# Mutational analysis of a minibinder against a Paenibacillus serine kinase

The target is a serine kinase from Paenibacillus, possibly a single domain of it.

Target sequence: MVNHKVTVLNQMGLHTRPVKEIVKTAGGFRSEILIKRETKTANAKSFVSTIALGAARGTELLLTAEGEDEEQALREIVELFENKFGED

Starting minibinder sequence: SDDEEEDENEPLTLDSFLRRGKRAERRVARIREANGGKKTPESMAAIDRILDRFGNWLEREAAKQ

This is the structural model for those sequences.
């Protein structure tokens, strides 16, 4: 299992477009990928679960990945956050 | 074709959000299973369309509230 802390950097936060990109990317991996906001946990492969986090700009999240492709999965999801999901 | 059954004017409620969201997730899952987890341009485009349809509906209806 690997983990990495990220911050929501884009102005609109985890709105539908960033969530689509997360779900699309995460779904291409065999690993379980979770997004944790304090006491809430979302499955990154689930649009409903992820959008429900309500993560605004500035929110700190913990990403975890566990499985045979966990390192690649984590790296690609982190890159989405760092690139502000192609926004701003 | 099978997405013609959803009413684009359906209002946003907890029920419609969960029902339409879970349907979108099931359709995406079926595409991924049919492709053996393999990422192809066609499968990614189909997934993109499903998620866009749900996301666009959600944003449009949320803006009315």

All structures and effects reported here are computed predictions rather than measurements.

## 1. F17->Y

The mutation F17->Y, in binder helix 1, greatly reduces predicted binding. F17 rests against target V48 and I51, whereas the tyrosine design cannot be placed reliably on the target. The added hydroxyl is probably costly to bury against these nonpolar side chains. F17 is retained.

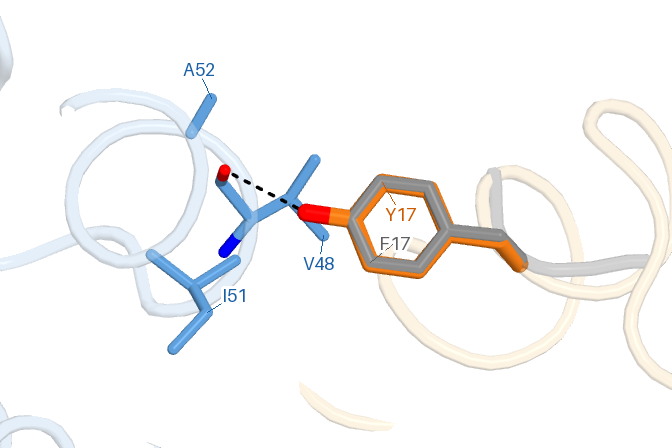
Binder F17->Y with target V48, I51 and A52, showing the old side chain in gray, the new one in orange and target residues in blue. Only one of the repeated predictions is pictured each time, with dashes for its possible hydrogen bonds; some don't hold up in repeat predictions, and the text doesn't count them.

## 2. E25->L

With E25->L in helix 1, the design substantially underperforms the parent sequence in silico. E25 hydrogen-bonds to target S46 and to the backbone of target F47 and V48. Leucine cannot accept these bonds, which may explain why no dependable binding mode emerges. The mutation is discarded.

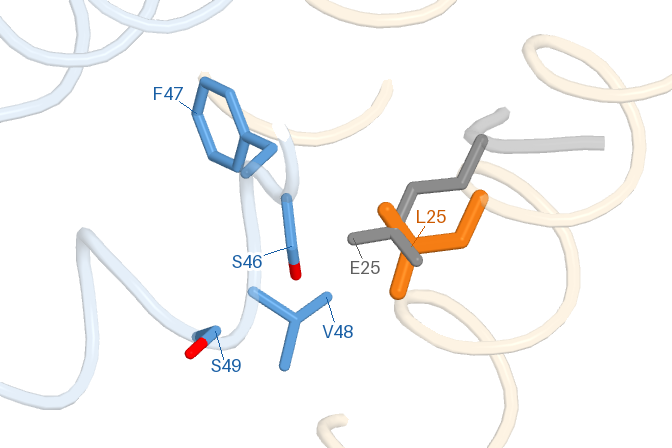
Binder E25->L with target S46, F47, V48 and S49.

## 3. M44->E

M44->E, in helix 2, improves predicted binding. Methionine lies against target K24, while glutamate forms a salt bridge with it, and binder I47 now also contacts this lysine. Complementing the lysine's charge appears more useful than nonpolar contact alone. This design becomes the parent sequence.

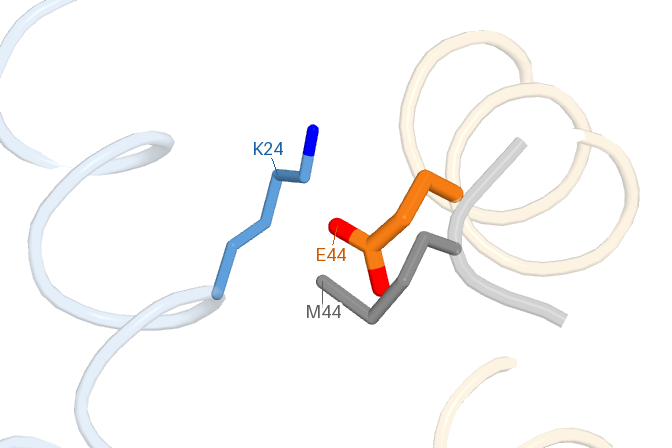
Binder M44->E beside target K24.

## 4. E44->I

Predicted binding is sharply reduced by E44->I at the same position. Isoleucine only grazes target K24, and the salt bridge disappears. Binder I47 also loses that lysine, and binder D48 loses its salt bridge to target K20. Since methionine is also uncharged, isoleucine's shorter, branched shape may add to the cost of removing the charge. E44 stays.

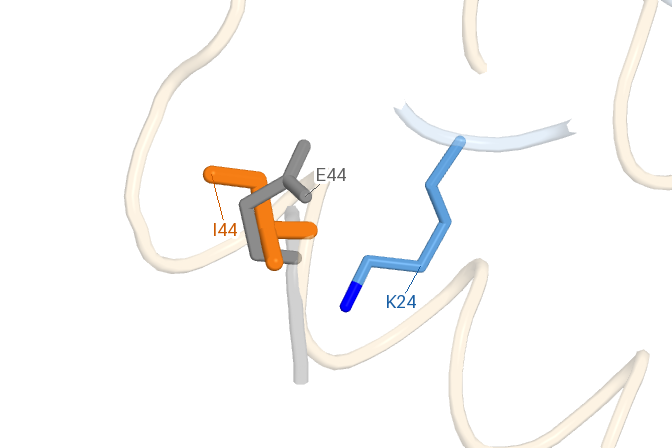
Binder E44->I beside target K24.

## 5. D15->E

D15->E, in helix 1, leaves predicted binding essentially unchanged. Neither acid makes a persistent contact with the target, so the extra methylene presumably matters little. The parent sequence keeps D15.

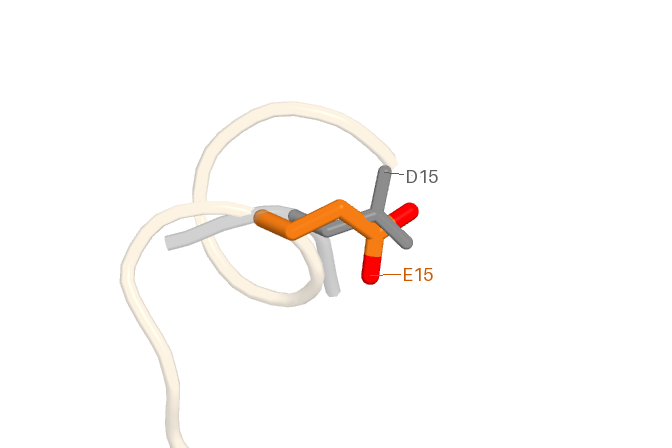
Binder D15->E, with no target residue near enough to draw.

## 6. G55->R

The G55->R design, altered in helix 2, underperforms by a wide margin in silico. Glycine has only marginal contact with target T16 and F47. Arginine presses against target T16 and R17, and binder L51 gains contact with target K24. Crowding, or repulsion from target R17, may outweigh the added contacts. G55 is retained.

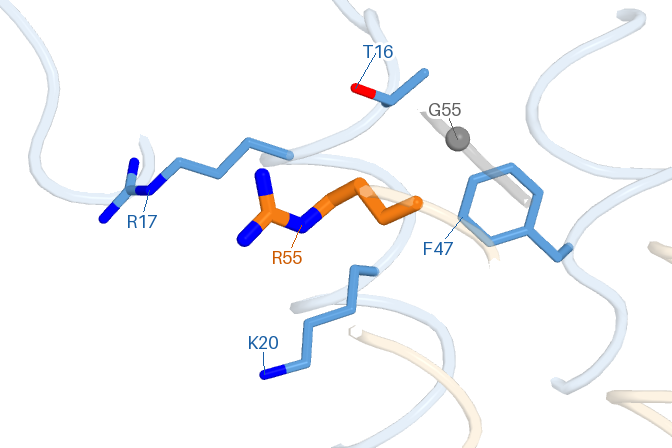
Binder G55->R with target T16, R17, K20 and F47.

## 7. K39->L

K39->L, in the loop between the binder helices, has little effect on predicted binding. Lysine skims target K24, T25 and G28, while leucine has no lasting partner. Binder R32 gains a hydrogen bond to the backbone of target G27 and binder I47 loses contact with target K24, changes that may offset each other. The mutation is not adopted.

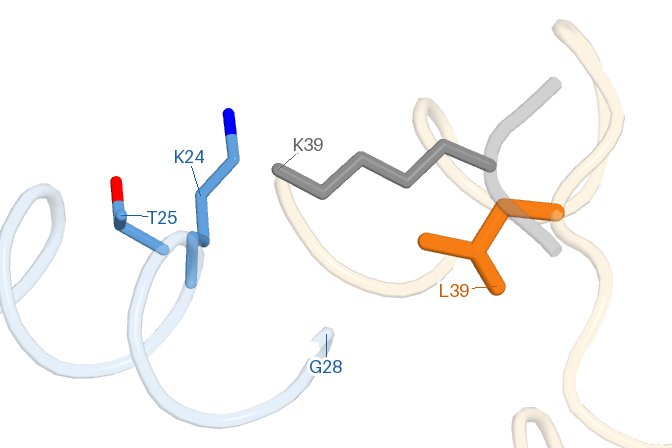
Binder K39->L with target K24, T25 and G28.

## 8. I47->L

I47->L, in helix 2, strongly reduces predicted binding. Isoleucine sits against target K24, and the leucine design yields no reliable complex. The two residues are isomers of similar hydrophobicity, which suggests that side-chain shape matters here. I47 is kept.

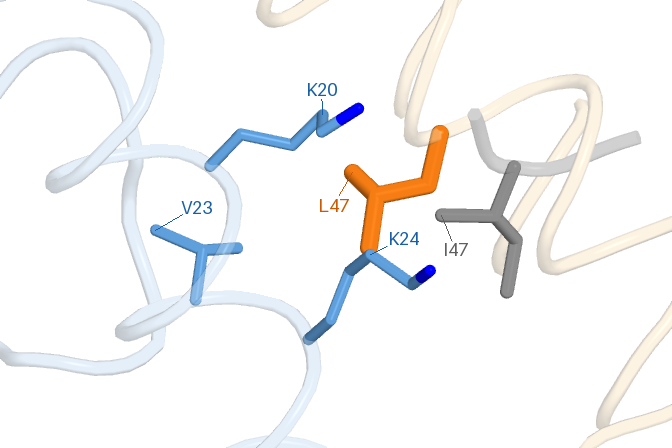
Binder I47->L overlaid on the parent sequence's pose, with target K20, V23 and K24.

## 9. E25->D

With E25->D in helix 1, the design outperforms the parent sequence in silico. Aspartate preserves the hydrogen bonds to target S46 and the backbone of target F47 and V48, although it no longer packs against V48. Together with the leucine result, this suggests that the site favors a carboxylate, perhaps held more firmly on a shorter side chain. D25 is carried forward.

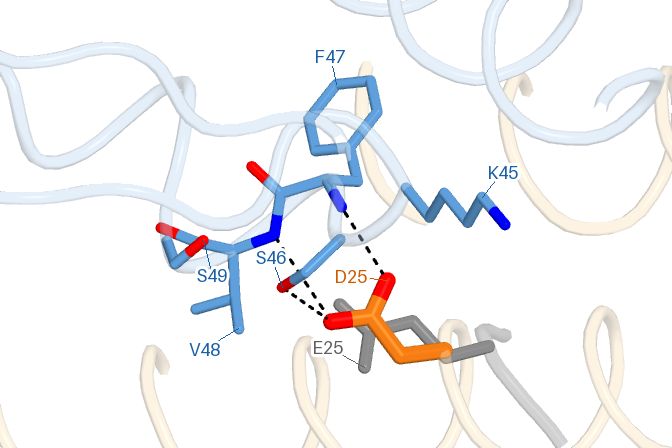
Binder E25->D with target K45, S46, F47, V48 and S49.

## 10. L51->V, L58->I and E59->K

Combining L51->V, L58->I and E59->K in helix 2 greatly reduces predicted binding. Binder V51 retains leucine's contacts with target K20 and F47, and I58 meets target T16 more fully than L58 does. K59 loses glutamate's hydrogen bond and packing with T16. Elsewhere, a hydrogen bond from binder R32 shifts from the backbone of target K24 to that of V23. The lost bond to T16 is a plausible cause, but no mutation is isolated. All three are discarded.

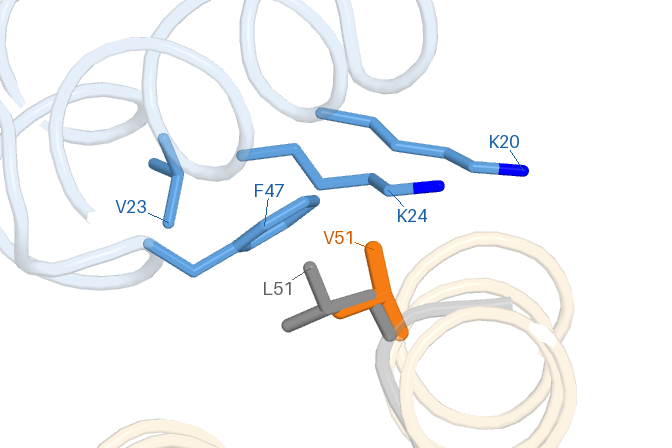
Binder L51->V with target K20, V23, K24 and F47.

## 11. F17->L, K22->Q and D25->S

The design carrying F17->L, K22->Q and D25->S in helix 1 underperforms severely in silico. In the parent sequence, F17 contacts target V48, I51 and A52, K22 brushes target V48, and D25 hydrogen-bonds to the target's S46 to V48 segment. The new design has no well-defined placement. A smaller hydrophobic side chain and a missing carboxylate could both contribute, but the effects cannot be separated. None is retained.

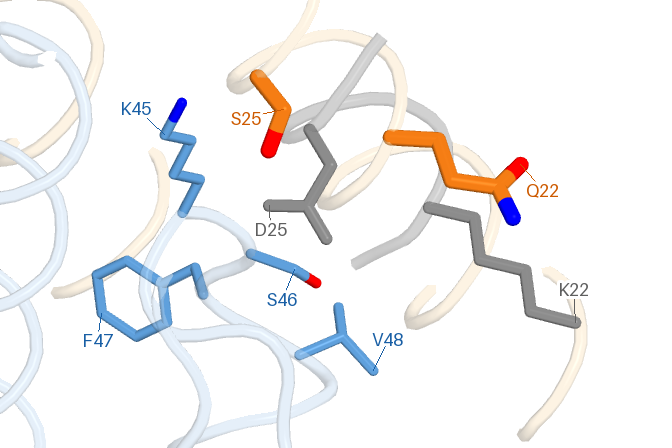
Binder D25->S and K22->Q with target K45, S46, F47 and V48.

## 12. A45->R

Predicted binding is about the same after A45->R in helix 2. Neither residue engages the target consistently, so this position probably faces solvent despite being next to binder E44. A45 stays.

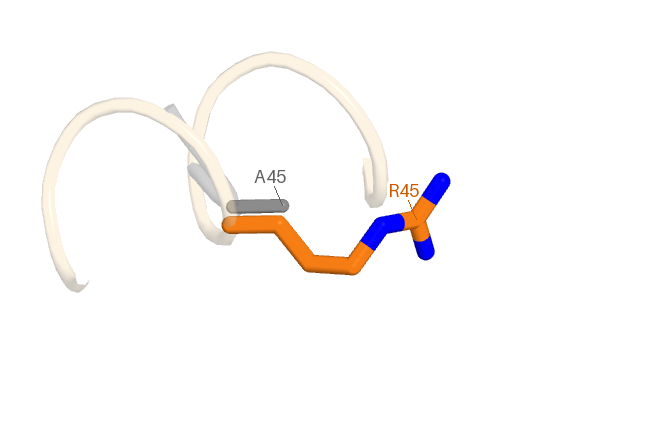
Binder A45->R, with no target residue within drawing range.

## 13. D48->H

D48->H, in helix 2, causes a large reduction in predicted binding. Aspartate forms salt bridges with both target K20 and K24, whereas histidine offers only a hydrogen bond to K24. Binder E44 also loses its salt bridge and binder E59 its bond to target T16, although binder L51 gains contact with target V23. A mostly neutral ring seems a poor substitute for an acid between two lysines. D48 is kept.

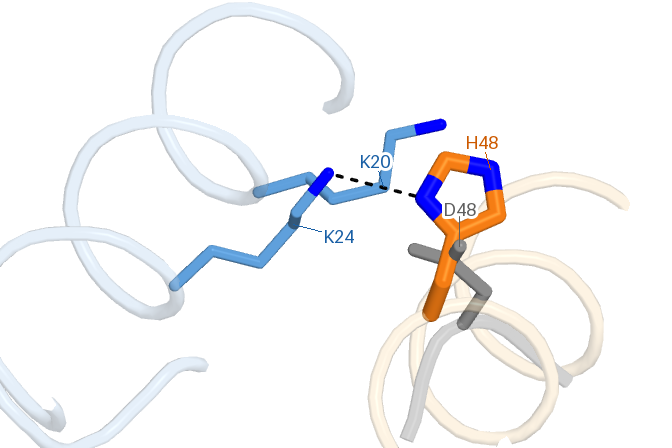
Binder D48->H with target K20 and K24.

## 14. L14->D, K22->Q and F54->Y

Together, L14->D and K22->Q in helix 1 and F54->Y in helix 2 improve predicted binding. Position 14 still has no stable target contact, Q22 brushes target V48 as lysine does, and Y54 preserves the aromatic contact with target F47. These contacts do not explain the gain, and no single mutation can be credited. All three enter the parent sequence.

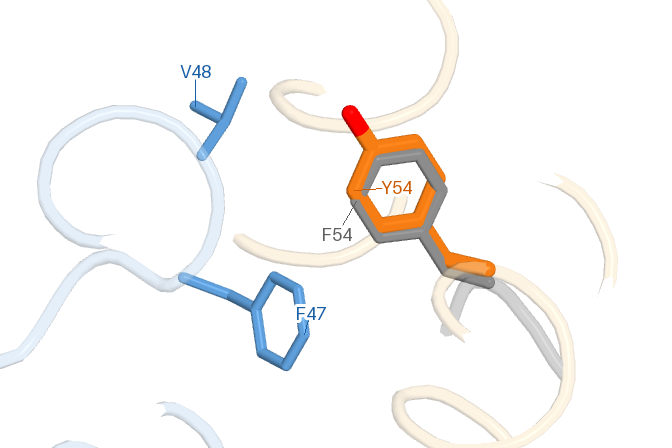
Binder F54->Y with target F47 and V48.

## 15. E8->D

E8->D, in the binder's N-terminal loop, makes no appreciable difference to predicted binding. The charge is conserved, and neither residue has a regular partner on the target. E8 is retained.

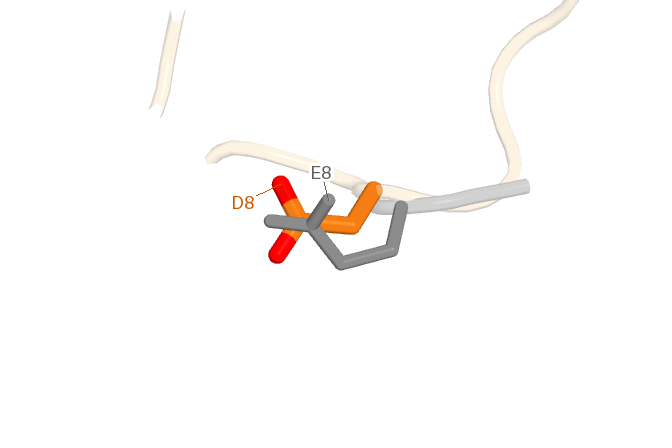
Binder E8->D, with no target residue close enough to show.

## 16. R32->V

The R32->V design, altered in helix 1, roughly matches the parent sequence in silico. Arginine lies against target G27, which valine scarcely reaches, and binder D48 loses its packing against target K20. The arginine contact therefore appears to contribute little. The mutation is not carried forward.

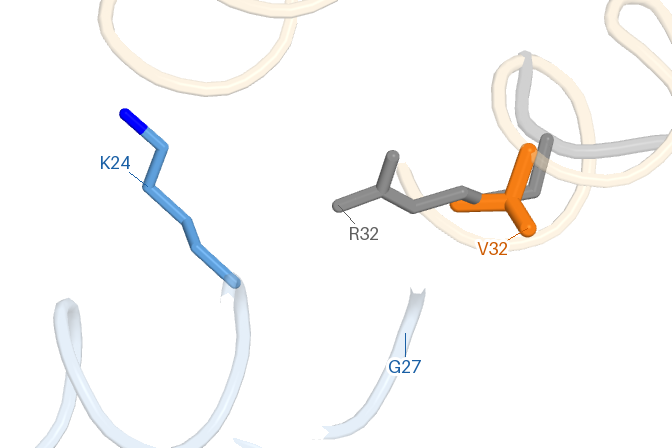
Binder R32->V with target K24 and G27.

## Final design and interface preferences

Design 14 is the best overall and far outperforms the starting sequence in silico. It carries L14->D, K22->Q, E25->D, M44->E and F54->Y.

Final sequence: SDDEEEDENEPLTDDSFLRRGQRADRRVARIREANGGKKTPESEAAIDRILDRYGNWLEREAAKQ

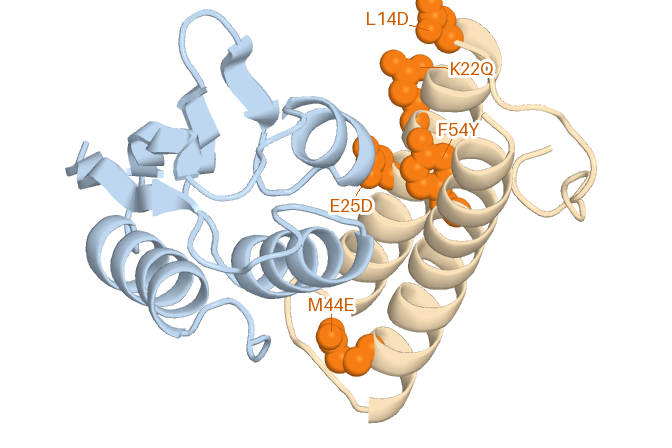
The final complex, with the target in pale blue, the binder in pale orange and side chains that differ from the start as orange spheres.

The predictions favor acids at binder positions 44 and 48, facing the target helix that bears K20 and K24. E44 pairs with K24, and D48 bridges both lysines. They also favor a carboxylate at binder position 25, preferably aspartate, to hydrogen-bond with target S46 and the adjacent backbone. Binder D52 pairs with target K20 and binder E59 bonds to target T16, although neither is tested alone.

Among nonpolar contacts, the predictions favor binder F17 against target V48, I51 and A52, and binder I47 against target K24. Even the conservative replacements tried at these positions are poorly tolerated. Binder L51 and an aromatic ring at position 54 cover target F47, with their individual contributions unresolved.

The computed results argue against removing the acids at binder positions 25, 44 and 48, or replacing binder G55 with a bulky, positive side chain near target R17. Binder positions 8, 15, 32, 39 and 45 tolerate the mutations tried, with no clear gain in predicted binding.